# Designing a minibinder for a Paenibacillus cyclophilin-like domain

The binder covers a patch of strands, loops and a short helical stretch on a cyclophilin-like domain-containing protein from Paenibacillus. This surface mixes aromatic and aliphatic side chains with acidic groups and a serine-rich loop.

Target sequence: MQITVQSNENTIVFELNNSRAVKDLINQLPIFIEVQNYSDNEKIFYPPQPLDTSDAPEATGSFGSLAYYAPWDDVVMLYGSFRPSPGSGLYELGHAISGSENIRNLTGTIKVSSGQ

Starting binder, 94 residues: MTEAERAELREEIEQYQRSIAWLDEEIEKVRAGSTEPLDGLQLRMVLLAIGLNKEQIMAAVAEAAKGPEARLAVFESQRERAVADLAEREAQLQ

Predicted starting complex, target first:
């Protein structure tokens, strides 16, 4: 199962796992939403509805990971190093299969859509 | 005083301990002259664990991103606060 994240000429494709959180995300797509940049290793957006993380695996912390931070209800796209810690509330949704180098360039309004 | 309340307090203490340990490691890196980019995802998770709200976290992460001197100041201030808060919670468990 795949999603595409687009901002102007920047395109990233993520391969997603089979968790309920992923199903909840897909059911809200397509969306146009503001991407936020708080730091040197992540781009985030807030899906309109929170995701059910009850069966989601803990995040891997790898460059190009797509994750969900349950305490803030945001989807995270990692473009730098991060060391995951157990119980942090950060869950894995998937990973980039193309365009991960473009994550750092996402700005403004992005389109998030399911890819068949 | 319930068992559920005691268990919750122990979990909170563990979160403070892990957060202080992370801050200690990052402080030593900055003092040693590290040029590593700010791990902002970990920082906002650490700050949430030691009781800051979202607005406070956003301000702290932005300040820490300005450069090594600002980063060190943020880390040291938050570490000092977290140590005091940990001690208070440990006293409640006793």
């Amino acid at each position: 199962m795949q999603i595409t994240v687009q901002s102007n000429e920047n395109t990233i494709v993520f391969e997603l796992n089979n968790s309920r959180a992923v199903k909840d995300l897909i059911n809200q797509l397509p969306i146009f939403i503001e991407v936020q940049n708080y730091s040197d290793n992540e781009k985030i957006f807030y899906p309109p509805q929170p995701l059910d993380t009850s069966d989601a695996p803990e995040a891997t912390g790898s460059f190009g990971s797509l994750a969900y931070y349950a305490p803030w209800d945001d989807v995270v796209m990692l473009y730098g190093s991060f060391r995951p810690s157990p119980g942090s509330g950060l869950y894995e949704l998937g990973h980039a299969i193309s365009g991960s180098e473009n994550i750092r360039n996402l700005t403004g309004t992005i389109k998030v859509s399911s890819g068949q | 005083m319930t068992e559920a309340e005691r268990a919750e307090l122990r979990e909170e203490i563990e979160q403070y301990q892990r957060s202080i340990a992370w801050l200690d490691e990052e402080i030593e890196k900055v003092r040693a002259g590290s040029t590593e980019p700010l791990d902002g995802l970990q920082l906002r998770m650490v700050l949430l664990a030691i009781g800051l709200n979202k607005e406070q976290i956003m301000a702290a992460v932005a300040e820490a991103a300005k450069g090594p001197e600002a980063r060190l100041a943020v880390f040291e201030s938050q570490r000092e606060r977290a140590v005091a808060d940990l001690a208070e919670r440990e006293a409640q468990l006793q």

All structures and binding outcomes here are computed, and none has been tested by experiment. Each candidate carries one or more swaps in the binder and is compared with the baseline, the best design so far. Residues belong to the binder unless marked as the target's.

## Helix 2 and its neighbors

What does M45I do in helix 2, where methionine rests against target Y69, F82, S88 and L90?

Predicted binding is greatly improved, and this candidate becomes the baseline. Isoleucine keeps all but the L90 contact, while D39 gains a hydrogen bond to the target's R83 backbone and Q42 to its S85. A stiffer, branched side chain may seat the helix better on this aromatic patch.

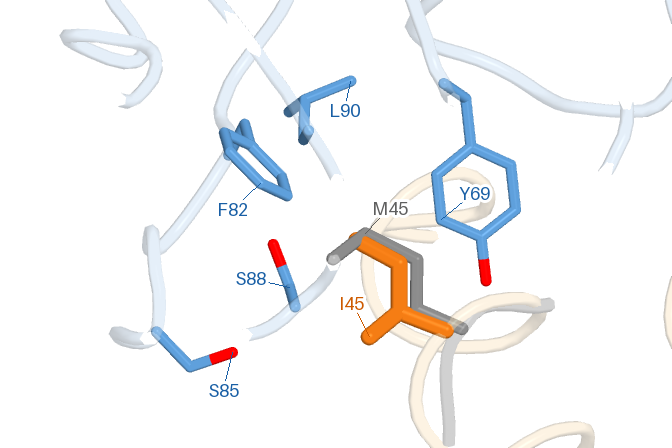
M45I beside target Y69, F82, S88 and L90, with the old side chain gray, the new one orange and target residues blue. In every panel, a dashed line is a polar contact in that particular model; the discussion ignores those that don't recur across predictions.

How does P37F/R44D/K54Y/V61I fare? On the target, P37 touches D40, R44 forms salt bridges with E42 and D74, K54 hydrogen-bonds to Y46, and V61 meets Y38.

It ranks far lower in the prediction. D44 hydrogen-bonds to target Y38, Y69 and W72 but cannot replace the salt bridges, and Y54 loses the Y46 bond. Placing an acid near acids is a plausible cost, though no swap is isolated.

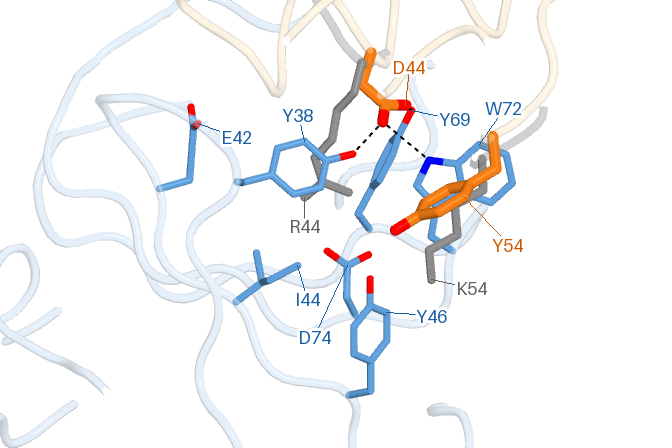
R44D and K54Y with target E42, Y46, W72 and D74.

What follows from E26L/K29G/L48A/K54S? E26 pairs with target R83, K29 lies near that same positive charge, L48 touches target P71, and K54 meets target Y46 and W72.

This candidate is expected to be a weaker binder. Positions 26 and 29 disengage, A48 touches target Y69 and W72 instead, and S54 keeps only W72. P37 and L38 also leave target D40, so the cost may be spread across the interface.

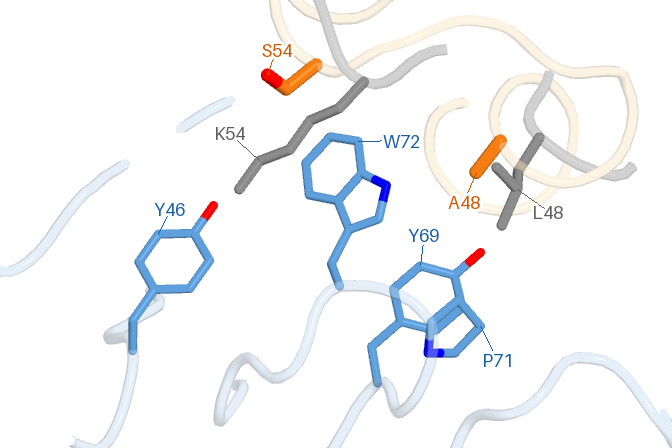
K54S and L48A with target Y46, Y69, P71 and W72.

## The binder's loop and the start of helix 2

L38 lies against target D40 and hydrogen-bonds to it through the backbone, so what happens with L38A?

The swap is predicted to weaken binding sharply. Alanine makes no steady contact, and L41 loses its backbone bond to target E42. The leucine side chain probably holds the loop in a shape that presents its backbone to the target.

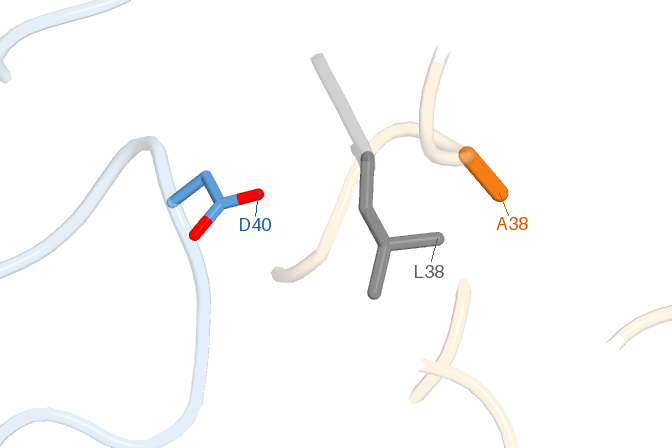
L38A beside target D40.

Where does E25Y/L38I/Q42M/I45S land? On the target, E25 pairs with R83, L38 meets D40, Q42 touches F82 and bonds to S85, and I45 sits on Y69, F82 and S88.

It comes out far behind in the prediction. The model cannot place this binder reliably, so there are no new contacts to interpret. Losing hydrophobic bulk at 45 is one possible cause among several.

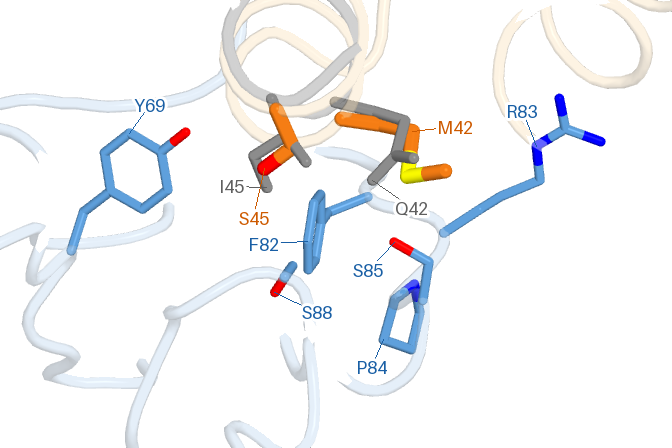
I45S and Q42M laid onto the earlier pose, near target Y69, F82 and S85.

What about E26D/L38F/L41I/I45E? Besides the contacts described for E26, L38 and I45, this involves L41, which lies against target E42, F82 and L90 and makes backbone hydrogen bonds to target N41 and E42.

Predicted binding is much reduced. F38 still reaches target D40, but D26 disengages and I41 loses the N41 bond. E45 hydrogen-bonds to target Y69 and leaves F82, suggesting that a charge suits this oily patch poorly, although the other swaps may contribute.

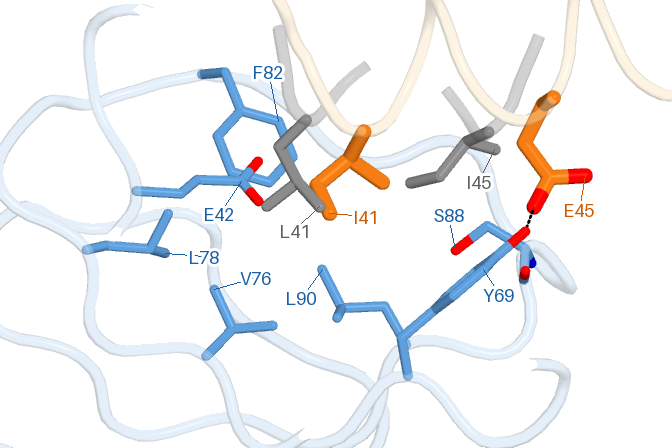
L41I and I45E with target E42, Y69, F82 and L90.

How does E26N/L41V/I45N/L48F compare? It replaces a salt-bridge partner of target R83, the side chains that share target F82, and the leucine on target P71.

The prediction ranks it far lower. N26 and F48 find no steady partner, and V41 lacks the backbone bonds. N45 hydrogen-bonds to target Y69 and the S88 backbone but gives up F82. These polar contacts apparently fail to offset the combined losses.

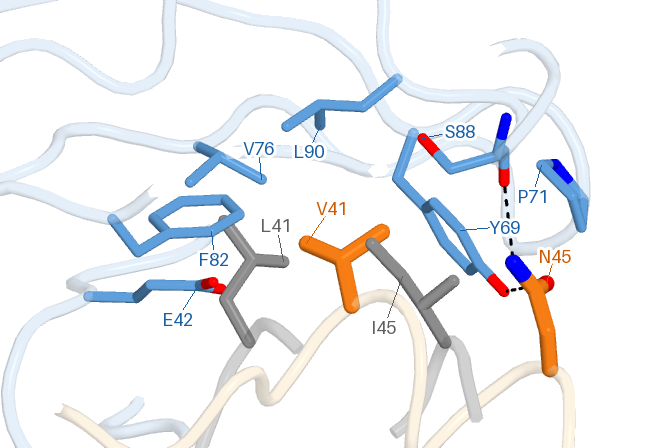
L41V and I45N with target E42, Y69, F82 and S88.

## Around the target's R83 loop

A49 has no steady contact with the target, so what does A49Y do?

Predicted binding is essentially unchanged, and the swap is not kept. Tyrosine only grazes the target loop from S85 to S88, while D39 loses its bond to the target's R83 backbone. The ring seems to fit without gripping.

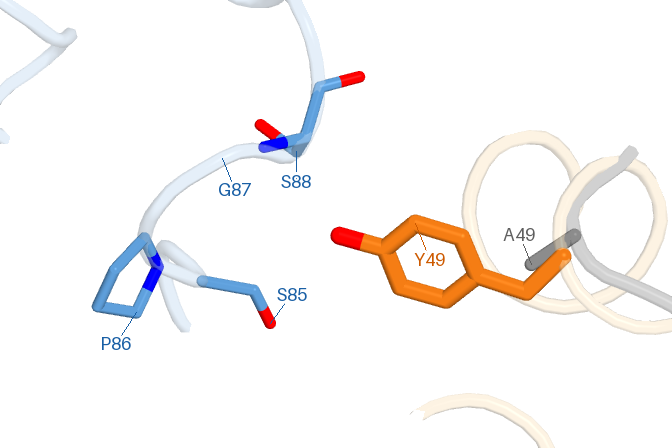
A49Y beside target S85, P86, G87 and S88.

What is the effect of D39V? The aspartate touches target F82 and hydrogen-bonds to target N41 and the R83 backbone.

The candidate is expected to be a much weaker binder. Valine retains F82 but its side chain cannot hydrogen-bond, and E25 and E26 lose target R83. The aspartate likely fastens the binder's loop between these target loops.

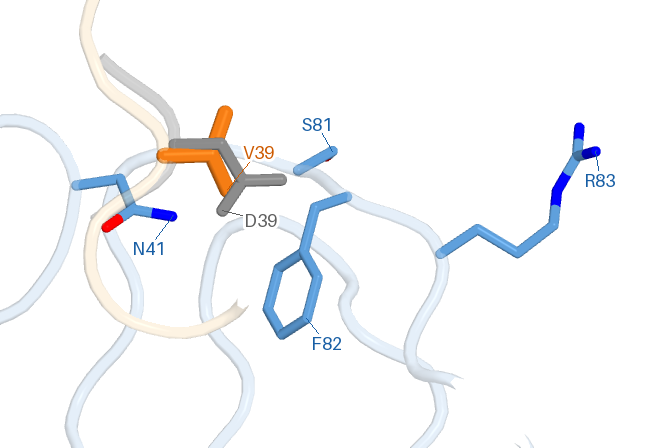
D39V with target N41, F82 and R83.

E25 forms a salt bridge with target R83, so how does the shorter acid of E25D fare?

It ranks about level in the prediction, and the baseline stands. D25 has no steady contact, and E26 also lets go of target R83. These salt bridges therefore seem to contribute little.

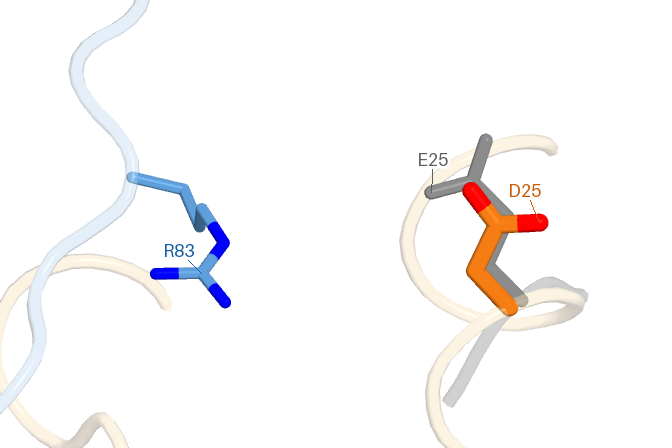
E25D beside target R83.

## The aromatic patch and the acids beside it

What comes of E26A/P37D/L41Y/I45V? On the target, E26 pairs with R83, P37 touches D40, L41 meets N41, E42, F82 and L90, and I45 covers Y69, F82 and S88.

The set is predicted to weaken binding greatly. Y41 reaches across to hydrogen-bond with target S85 and S88 but loses its backbone bonds. V45 only brushes target S88, A26 disengages, and D37 puts a negative charge beside target D40. Repulsion and disturbed packing could both matter.

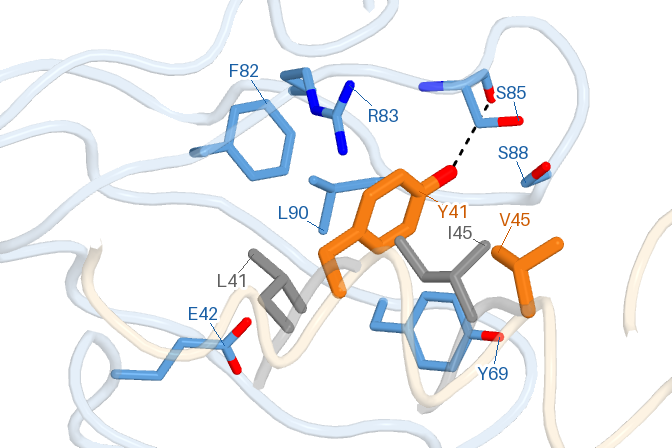
L41Y and I45V with target Y69, F82, S85, S88 and L90.

How does L41H/R44S/L52F/G67S turn out? L41 and R44 both engage target E42, and R44 also reaches target D74, Y69 and W72, while L52 and G67 have no steady partners.

It falls far behind in the prediction. The binder shifts position, with H41 hydrogen-bonding to target E42 and Y69, and S44 to target Y38. F52 and S67 stay out of contact. The shift may reflect the loss of leucine's fit and arginine's salt bridges together.

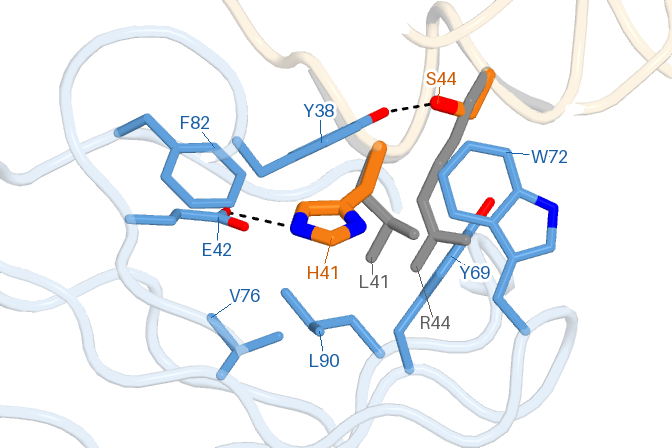
L41H and R44S with the old binder laid onto the new pose, near target Y38, E42, Y69 and F82.

What does R44H do alone, given that arginine pairs with target E42 and D74 and lies against target Y69 and W72?

Predicted binding drops steeply, and no dependable placement emerges. Histidine is shorter and mostly uncharged at neutral pH, so it probably cannot bridge the acids as arginine does.

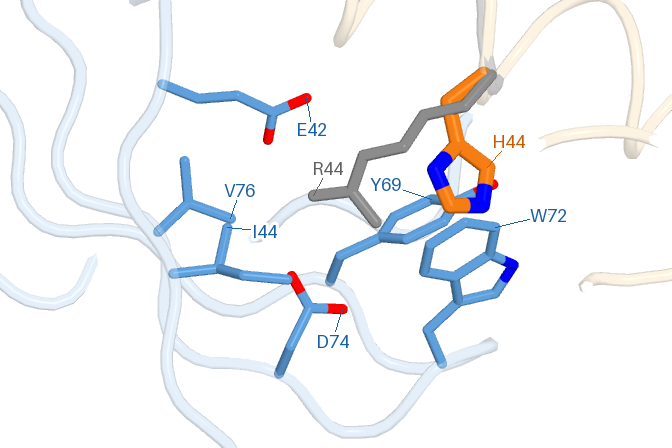
R44H laid onto the earlier pose, near target E42, Y69, W72 and D74.

## The flanks of the site

What happens when D39Q puts an amide in place of the acid that meets target N41, F82 and the R83 backbone?

This is expected to be a far weaker binder. Glutamine only skims target N41, S81 and F82, and the hydrogen bonds disappear. Taken with the valine result, this suggests that the site needs aspartate's short reach, its charge, or both.

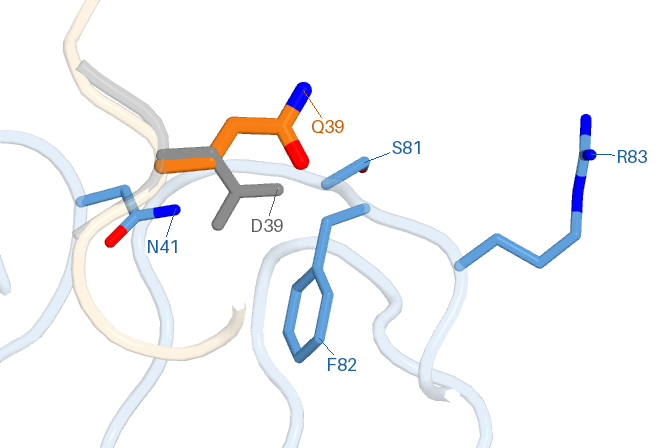
D39Q with target N41, S81, F82 and R83.

Where does E26D/L48F/K54N/R71L rank? On the target, E26 pairs with R83, L48 touches P71, K54 meets Y46 and W72, and R71 grazes D40.

It ranks much lower in the prediction. F48 touches target P71 and W72, and N54 hydrogen-bonds to W72 instead of Y46. D26 hardly reaches target R83, and L71 loses contact. P37 and L38 come away from target D40, which may explain part of the drop.

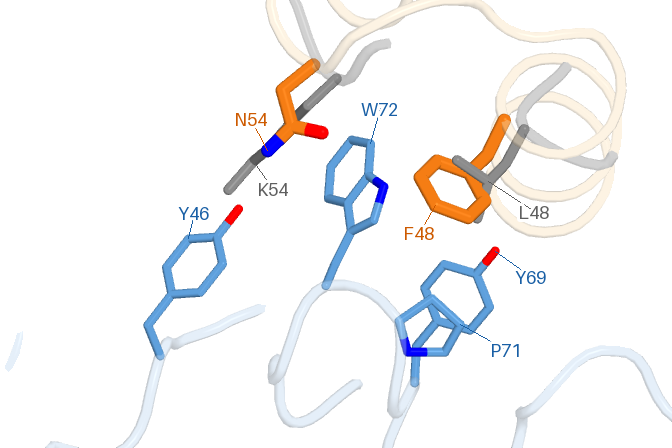
K54N and L48F with target Y46, P71 and W72.

What is the result of E26Q/R44S/K54R/D85R? E26 pairs with target R83, R44 with target E42 and D74, and K54 bonds to target Y46, while D85 has no steady contact.

Predicted binding is greatly reduced, and the model settles on no trustworthy arrangement. Removing R44 is a likely contributor, given the histidine result, but the swaps cannot be separated here.

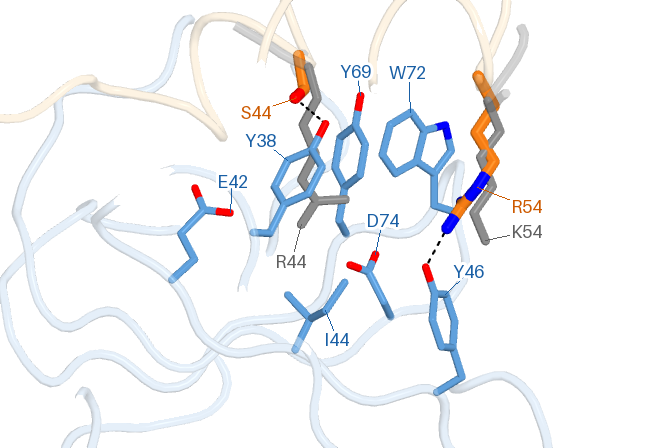
R44S and K54R with target E42, Y46, W72 and D74.

How does R18F/L48K/A49Y/V61I fare? R18 and A49 lack steady contacts, L48 touches target P71, and V61 meets target Y38.

It comes out ahead in the prediction and becomes the baseline. F18 lies against target R83 and S85, and Y49 now hydrogen-bonds to target S85 and the backbone of P86 and S88. K48 keeps target P71, while I61 brushes target Y38 and S39. Fuller coverage of the serine-rich loop may explain the gain, but A49Y alone made no clear difference, so credit belongs to the combination.

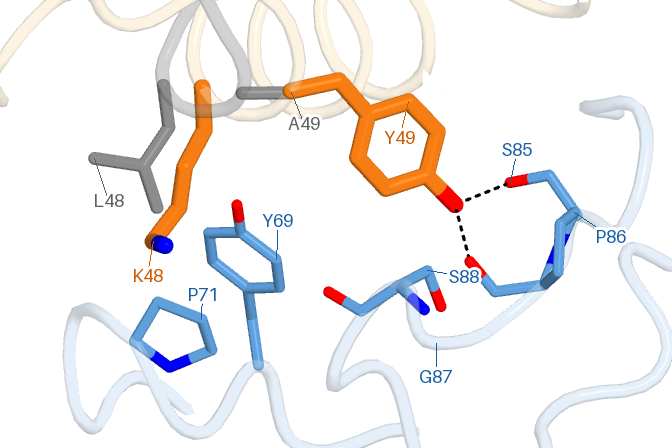
A49Y and L48K with target P71, S85, P86 and S88.

## What this target wants

The best design carries R18F/M45I/L48K/A49Y/V61I. It is predicted to be a much stronger binder than the start, with a confidently modeled interface.

Final sequence: MTEAERAELREEIEQYQFSIAWLDEEIEKVRAGSTEPLDGLQLRIVLKYIGLNKEQIMAAIAEAAKGPEARLAVFESQRERAVADLAEREAQLQ

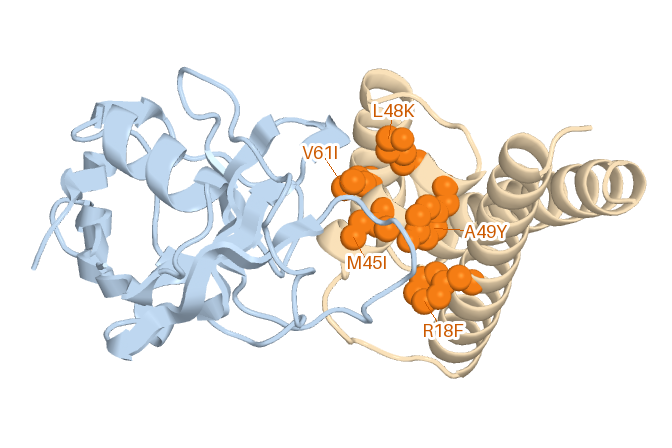
The final complex, with the target pale blue, the binder pale orange and side chains that differ from the start as orange spheres.

The predictions favor isoleucine at 45 against target Y69 and F82, and arginine at 44 between target E42 and D74. In the binder's loop, they favor leucine at 38, whose backbone meets target D40, and aspartate at 39 beside target N41. Single swaps support each of these choices.

Evidence from combined swaps also favors keeping L41 on target F82 and L90 and K54 by target Y46, and adding the aromatic F18 and Y49 along the serine-rich loop together with K48 and I61. The salt bridges to target R83 appear dispensable.

The predictions argue against trimming L38 or replacing D39 or R44. Less directly, they disfavor small or polar side chains at 45 and added negative charge near the target's acids.